Student: The target is a DUF2004 domain-containing protein from Bacteroidota: MEKPDFKEIDIQKLKDYYNWKLNYGERIMKLDINFEIESTNQSELNQILEFINKIPEFDIQNQSYLESDFEQDASEVSDYLNFYLDELDESELAGIINLKNRKNSRNSLLMEKLNLIRVGIYPQHSYFGTFDYSIDINGEPCNQLLVVNINKDGTLYDITWES

The starting nanobody, numbered sequentially along its chain, is: QLQLVESGGGLVQPGGSLRLSCEASGFTVSSVGMGWYRQAPGKQRELVAFILKRGKLHYADSVKGRFTISRDNAKNTVYLQMNSLRPEDTAIYYCAALAVEGLRPKTYWGKGTPVTVSS

In silico complex, binder last:
């Protein structure tokens, strides 16, 4: 993963918002840091750095969280995927998943097409990191987001569907 | 009660091989995401290899092509085959399971098995 340039962050002149566009595998991922209170210290910045260095690891752990949610009766992941199965016609779906695959459900095939498009860091919130996942439709990320919120240590805070 | 027991660590020369085993009890290894992590002295614990419930594999760039994660459902065991070992692979290796307790995910860790790669 490409690393952001942290020299932009001046503790003496802290901004409320910092953002980068970074290479992440074969995609561009947005990374942002959000300071609700425009004050920080070196210890907090070090925690943010440690979190950023673990984004690839957290992304893998988040995929496991999404799998676990998918198996629940009341599933945000299932609701998100079913929305697209209902909204897209067969031609559009065929551009995303293999409709001839009889081994796996269409939901399961769509879940494999989720891409991480943004990570937001909120060091002064209840959760520490927000991971936005989306499915590409006609080569572009859709406006509907499957969002995994995690704590500083990577444990799950919640999963939400947002637009 | 969920438990993970690692074995197979030891002292090995550079270029050598080791196979780590993680035997699980209290759950089925195919029902959760499972992974191997390592921690070298003075460094943060890092992900080495991970297998999702559905079998998708993931590796850290530093071990790709040299290490292989696999699971044997009949023995309820996850393995890490480590080939072409280097001194920088020296660490304590931990098995982890991302299980669900109630409706919340919880990570369970083994006690670790030390691996030393040295001439």
């Amino acid at each position: 993963m490409e690393k952001p340039d942290f020299k932009e962050i001046d503790i003496q002149k802290l901004k409320d918002y910092y953002n980068w566009k970074l290479n992440y595998g074969e995609r561009i991922m947005k990374l942002d840091i959000n300071f609700e209170i425009e004050s920080t210290n070196q210890s907090e910045l070090n925690q943010i750095l440690e979190f950023i260095n673990k984004i690839p690891e957290f992304d893998i752990q988040n995929q496991s969280y999404l799998e676990s949610d998918f198996e629940q009766d009341a599933s945000e992941v299932s609701d998100y995927l079913n929305f697209y199965l209902d909204e897209l016609d067969e031609s559009e779906l065929a551009g995303i998943i293999n409709l001839k695959n009889r081994k796996n459900s269409r939901n399961s095939l769509l879940m494999e097409k989720l891409n991480l498009i943004r990570v937001g860091i909120y060091p002064q919130h209840s959760y520490f990191g927000t991971f936005d996942y989306s499915i590409d439709i006609n080569g572009e990320p859709c406006n509907q987001l499957l969002v995994v919120n995690i704590n500083k240590d990577g444990t799950l805070y919640d999963i939400t569907w947002e637009s | 009660q969920l438990q993970l027991v690692e074995s197979g660590g030891g002292l090995v020369q550079p270029g050598g091989s080791l196979r780590l085993s993680c035997e699980a009890s209290g759950f089925t290894v195919s029902s959760v995401g499972m992974g191997w992590y390592r921690q070298a002295p003075g460094k943060q614990r890092e992900l080495v290899a991970f297998i999702l419930k559905r079998g998708k594999l993931h590796y850290a760039d530093s071990v790709k092509g040299r290490f292989t994660i696999s699971r044997d459902n009949a023995k309820n065991t996850v393995y890490l085959q480590m080939n072409s070992l280097r001194p920088e692979d020296t660490a304590i290796y931990y098995c982890a399971a991302l299980a669900v307790e109630g409706l919340r995910p919880k990570t369970y860790w083994g006690k670790g098995t030390p691996v030393t790669v040295s001439s």

How does it sit?

Tutor: All structures and outcomes here are computed, with no experimental confirmation. The binder's CDR2 lies along a target helix from Ile60 to Glu71, where binder Lys53 and Arg54 form salt bridges. CDR3 touches target Gln61, Tyr65 and Leu156, while framework Tyr37 and Leu47 hydrogen-bond to target Gln61 and Glu57.

Student: Binder Leu52 touches target Gln63, Ser64 and Glu67, Lys53 pairs with target Glu71, and Lys56 grazes target Gln63. Does p.Leu52Tyr with p.Lys53Asn and p.Lys56His retain, exceed or fall short of the starting binding?

Tutor: It is predicted to fall far short, with no reliable pose. Added bulk and lost charge may both contribute.

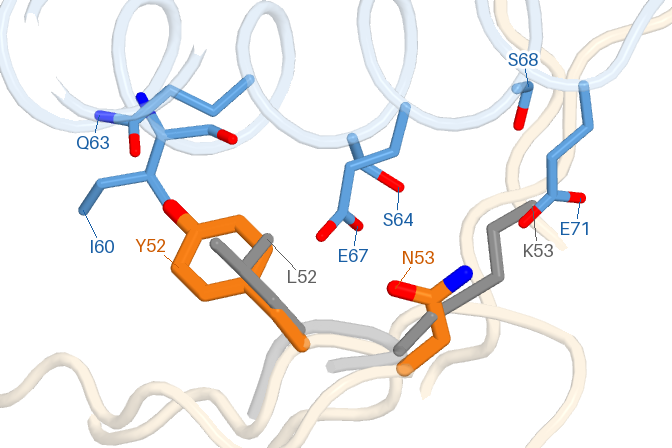
Mutations p.Leu52Tyr and p.Lys53Asn overlaid near target Glu67 and Glu71, with old side chains gray, new ones orange and target residues blue. Dashes in these pictures mark polar contacts in a single prediction; a bond that most other predictions lack is treated as absent in the text.

Student: Binder His58 touches target Ile60, and Leu98 target Gln61. Does binding get worse or better with p.His58Met and p.Leu98Tyr?

Tutor: Worse, the prediction says. Both keep their partners and contacts appear elsewhere, but the framework hydrogen bonds disappear, which may outweigh those gains.

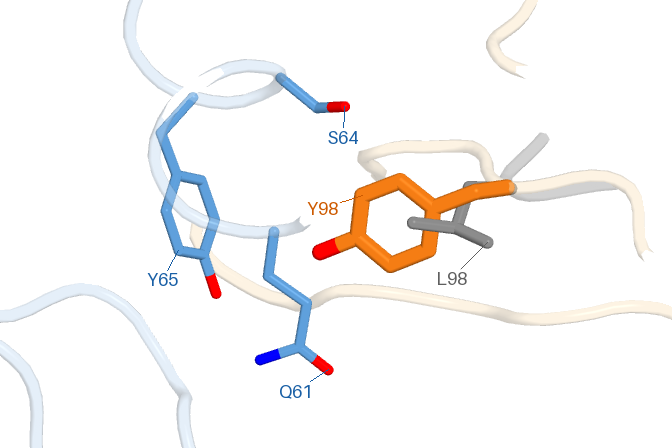
Mutation p.Leu98Tyr overlaid near target Gln61.

Student: Binder Gly33 grazes target Ser64, which binder Leu52 also touches. True or false: p.Gly33Asp with p.Leu52Phe boosts affinity.

Tutor: False; predicted affinity drops sharply, and no dependable pose emerges. The larger side chains may crowd the helix.

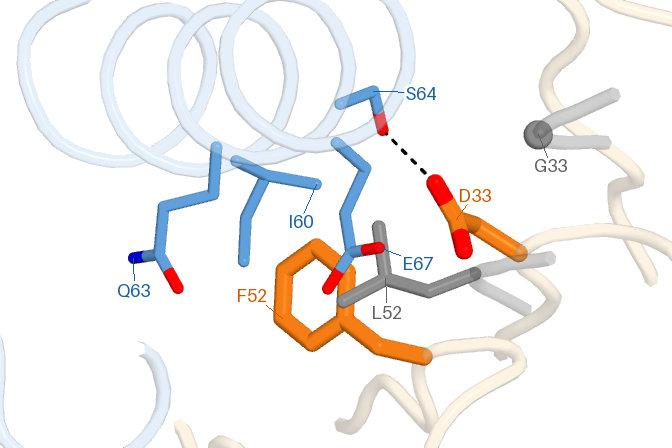
Mutations p.Leu52Phe and p.Gly33Asp near target Ser64 and Glu67.

Student: Returning to the binder trio facing target Gln63 through Glu71, is the target bound less tightly after p.Leu52Tyr, p.Lys53Asn and p.Lys56Ser?

Tutor: Yes, far less tightly in the model, again without a settled pose. Serine at 56 does not rescue the combination.

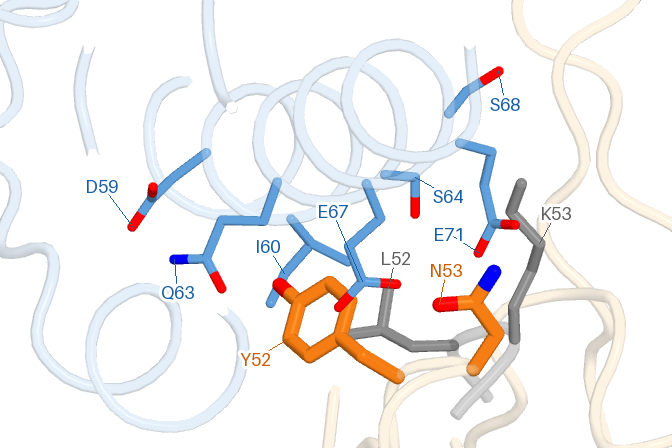
Mutations p.Leu52Tyr and p.Lys53Asn near target Gln63, Glu67 and Glu71.

Student: Binder Pro105 rests against target Tyr65 and Leu156. What is the net effect of p.Pro105Ala?

Tutor: A large predicted gain, making this the current lead. Ala105 touches target Gln61 and Tyr65 and hydrogen-bonds to the latter through its backbone, plausibly using the amide hydrogen that proline lacks. The pose shifts: the framework hydrogen bonds go, and binder Lys56 engages target Gln63, Glu112 and Leu114.

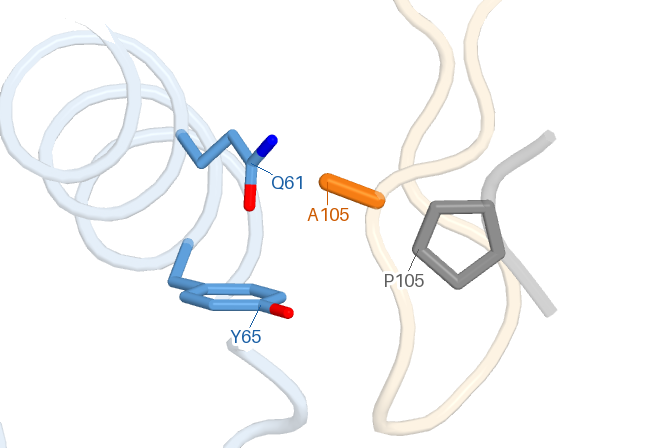
Mutation p.Pro105Ala overlaid near target Gln61 and Tyr65.

Student: Binder Leu52 now touches target Gln63 and Glu67, while Ala105 holds target Tyr65. Does p.Leu52Lys with p.Ala105Tyr retain, exceed or fall short of the current lead's binding?

Tutor: It roughly retains predicted binding, so the lead stands. The pose differs, with Lys52 pairing with target Glu76 and Tyr105 contacting target Ser68, Asp69, Gln72 and Leu156, apparently an even trade.

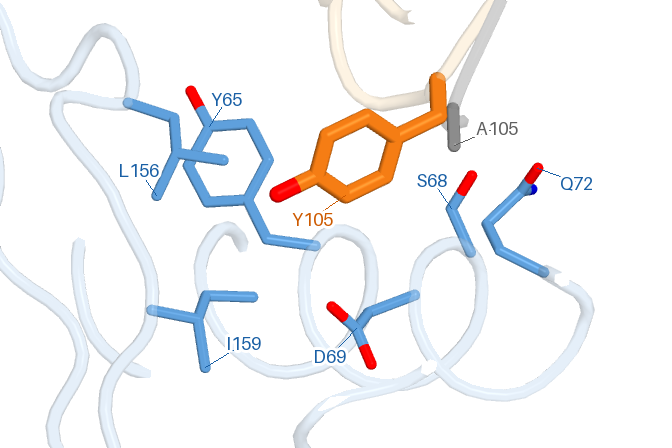
Mutation p.Ala105Tyr overlaid near target Ser68, Gln72 and Leu156.

Student: Binder Val100 nestles against target Ser64, Tyr65 and Ser68. Is binding worse or better with p.Val100Ile?

Tutor: Much worse, as modelled. Of those partners, Ile100 keeps only Ser68, and binder Arg54 leaves target Phe70. The extra methyl group may push this design into its shifted pose.

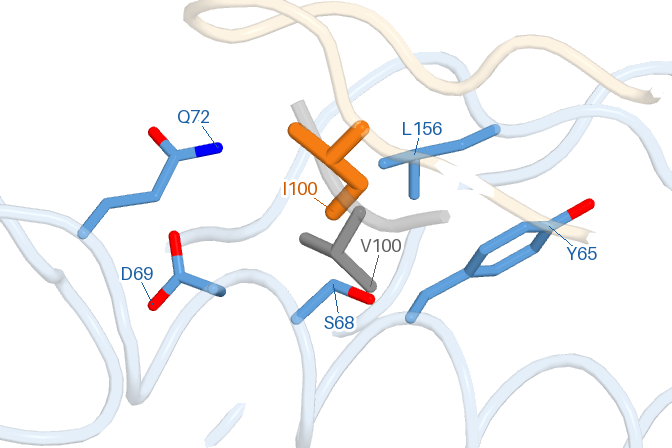
Mutation p.Val100Ile overlaid near target Tyr65 and Ser68.

Student: Binder Leu103 touches target Leu156, and its backbone bonds to that residue and target Tyr65. True or false: p.Leu103Val with p.Val100Ile raises affinity.

Tutor: False; computed affinity falls steeply, with no trustworthy pose. Ile100 alone is already costly, so Val103 need not be responsible.

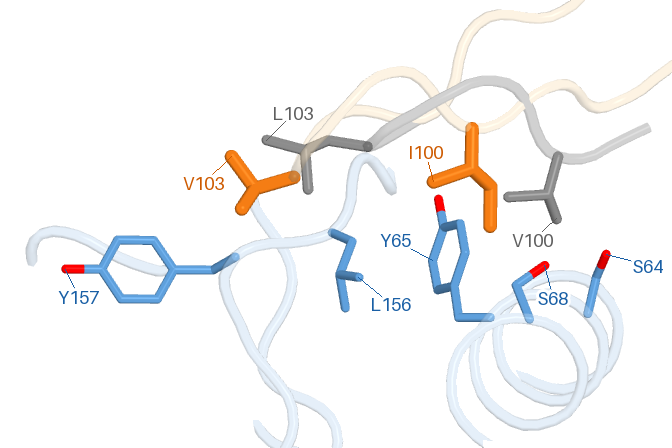
Mutations p.Val100Ile and p.Leu103Val near target Tyr65 and Leu156.

Student: Binder Phe50 touches target Ile60, Lys53 and Arg54 pair with target Glu71, and Arg54 also meets target Glu67 and Phe70. Is binding looser after p.Phe50Tyr, p.Lys53Arg and p.Arg54Lys?

Tutor: Yes, it is predicted to be far looser. The salt bridges survive, though Lys54 misses target Phe70. So small a contact change hardly explains the loss.

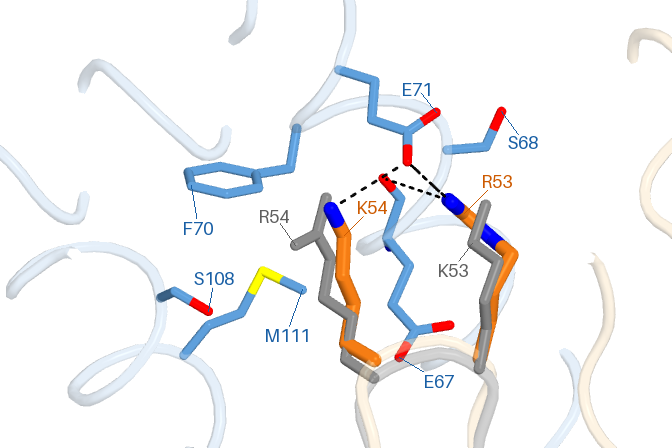
Mutations p.Arg54Lys and p.Lys53Arg near target Phe70 and Glu71.

Student: What is the net effect of p.Leu52Ala, shortening the side chain against target Gln63 and Glu67?

Tutor: A large predicted loss, with no convincing pose. This single mutation suggests that leucine's packing helps seat CDR2.

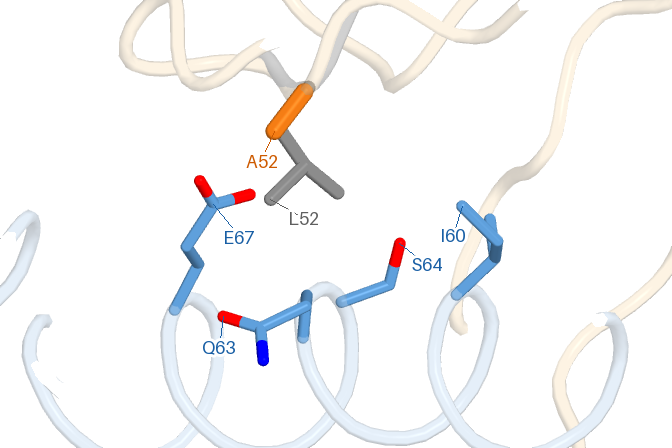
Mutation p.Leu52Ala near target Gln63 and Glu67.

Student: Binder Arg54, Leu103 and Ala105 contact target Glu71, Leu156 and Tyr65, respectively. Do p.Arg54Asn, p.Leu103Ile and p.Ala105Trp together match, beat or trail the current lead?

Tutor: They trail far behind in predicted binding, and the placement is uncertain. Tryptophan might not fit the lead's pose, but no mutation is isolated.

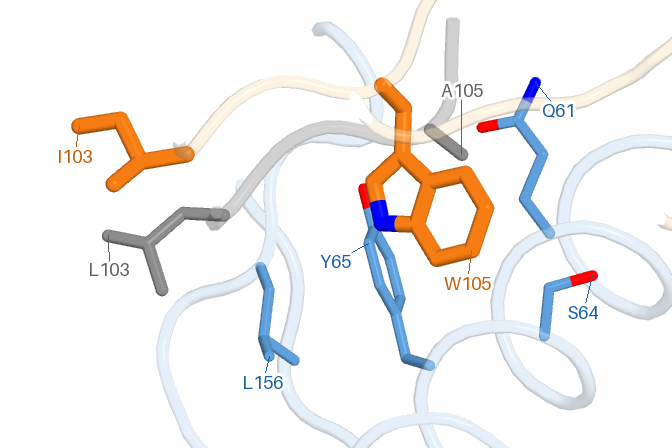
Mutations p.Ala105Trp and p.Leu103Ile overlaid near target Tyr65 and Leu156.

Student: Binder Arg54 meets target Glu67, Phe70 and Glu71, and Val100 meets target Ser64, Tyr65 and Ser68. Is binding worse or better with p.Arg54Leu and p.Val100Ile?

Tutor: Better, by prediction, and both enter the current lead. Leu54 gives up the salt bridge but keeps target Glu67 and Phe70, and Ile100 keeps all three partners. Since Ile100 alone hurts, Leu54 makes the difference here, perhaps because nonpolar packing against target Phe70 steadies the pose.

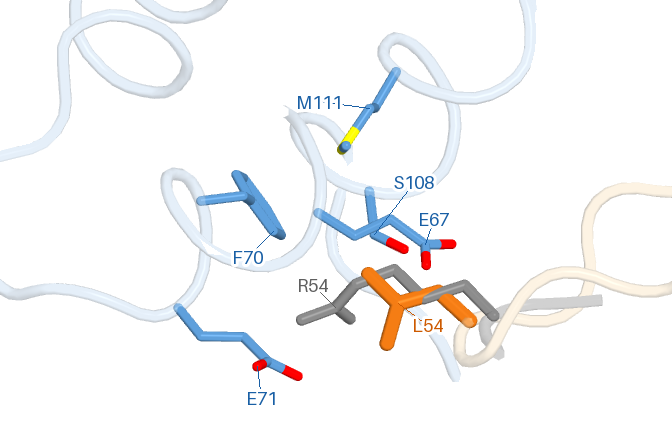
Mutation p.Arg54Leu near target Glu67, Phe70 and Glu71.

Student: Binder Lys53 pairs with target Glu71, and Leu54 and Ile100 sit as just described. True or false: p.Lys53Tyr, p.Leu54Asn and p.Ile100Trp boost affinity.

Tutor: False; expected affinity plunges, leaving no reliable pose. Lost charge, lost nonpolar packing and crowding are all possible causes.

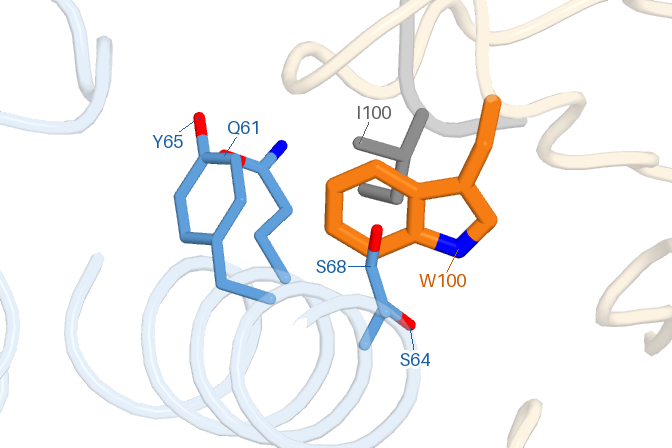
Mutation p.Ile100Trp overlaid near target Ser64, Tyr65 and Ser68.

Student: Binder leucines 52, 54 and 103 lean on target Gln63, Phe70 and Leu156, respectively. Is the target held less tightly after p.Leu52Gly, p.Leu54Ser and p.Leu103Asp?

Tutor: Yes, far less tightly in the model. Backbone hydrogen bonds persist and Ser54 adds a bond to target Glu67, but those three packing contacts vanish. Polar bonds apparently cannot replace them.

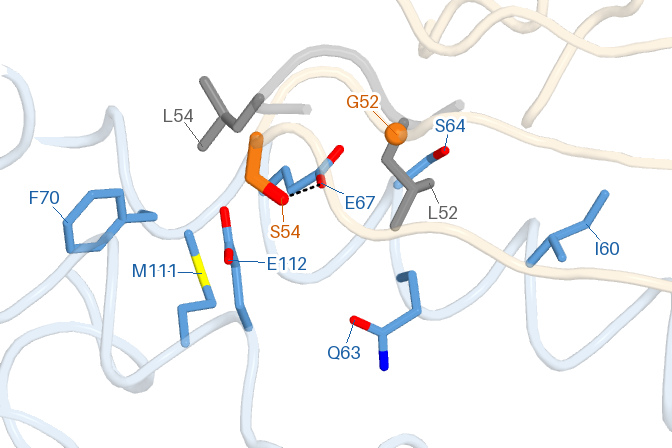
Mutations p.Leu54Ser and p.Leu52Gly near target Gln63, Glu67 and Phe70.

Student: Binder Val32 has no steady partner, His58 touches target Ile60, and Leu103 holds target Tyr65 and Leu156. What is the net effect of p.Val32His, p.His58Phe and p.Leu103Val?

Tutor: A predicted gain, so all three join the current lead. Phe58 spans target Ile60 and Gln63, Val103 preserves leucine's contacts, and His32 finds no steady partner. Binder Leu98 leaves target Gln61. Phenylalanine's broader packing may help, though the credit cannot be divided.

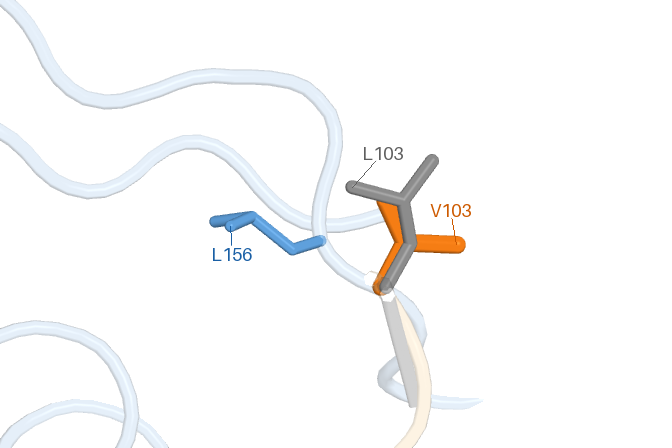
Mutation p.Leu103Val near target Leu156.

Student: Binder Lys53 pairs with target Glu71, Arg104 pairs with target Asp153, and Gly102 has no steady contact. Do p.Lys53Asn, p.Gly102Val and p.Arg104Trp retain, exceed or fall short of the current lead's binding?

Tutor: They fall far short in the prediction. Asn53 hydrogen-bonds to target Glu71, while Val102 and Trp104 only brush the surface. Losing both salt bridges is a likely cause.

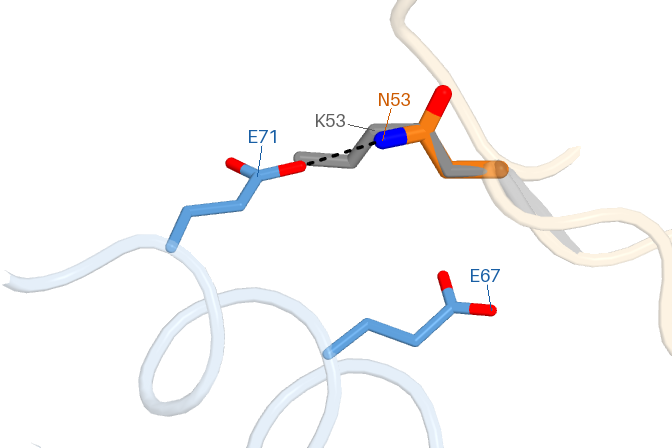
Mutation p.Lys53Asn near target Glu67 and Glu71.

Student: Binder Val103 touches target Leu156 and makes backbone bonds to it and target Tyr65. Is binding less tight after p.Val103Asn?

Tutor: No, about equally tight as modelled, so valine stays. Asn103 keeps those contacts, although binder Phe58 leaves target Gln63. The backbone seems to matter more than the side chain here.

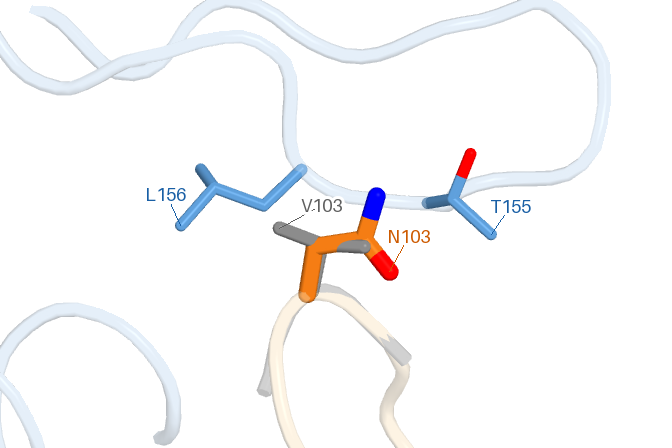
Mutation p.Val103Asn near target Thr155 and Leu156.

Student: Which design comes out best overall?

Tutor: The one carrying p.Val32His, p.Arg54Leu, p.His58Phe, p.Val100Ile, p.Leu103Val and p.Pro105Ala, predicted to bind far better than the start: QLQLVESGGGLVQPGGSLRLSCEASGFTVSSHGMGWYRQAPGKQRELVAFILKLGKLFYADSVKGRFTISRDNAKNTVYLQMNSLRPEDTAIYYCAALAIEGVRAKTYWGKGTPVTVSS

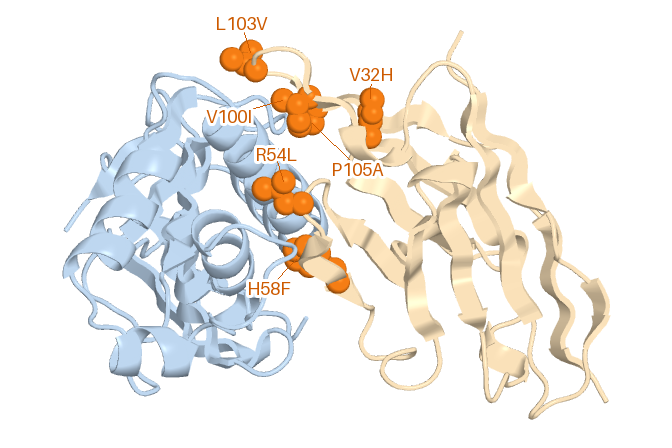
The final complex, with the target pale blue, the binder pale orange and mutated side chains as orange spheres.

Student: What does this target want from a binder?

Tutor: The predictions favor nonpolar packing along its helix: binder Phe50 and Phe58 on target Ile60, Leu52 on target Gln63 and Glu67, Leu54 on target Phe70, and Ile100 on target Tyr65. They favor positive charges at binder 53 and 104, facing target Glu71 and Asp153, with binder Lys56 supplying hydrogen bonds. In CDR3, they favor backbone bonds from position 103, which tolerates valine or asparagine, and from alanine at 105.

They argue against proline at 105, shrinking Leu52, introducing Ile100 while Arg54 remains, and stripping several packing contacts or salt bridges together. Aromatics at binder 52 also fare poorly, though they appear only alongside other mutations.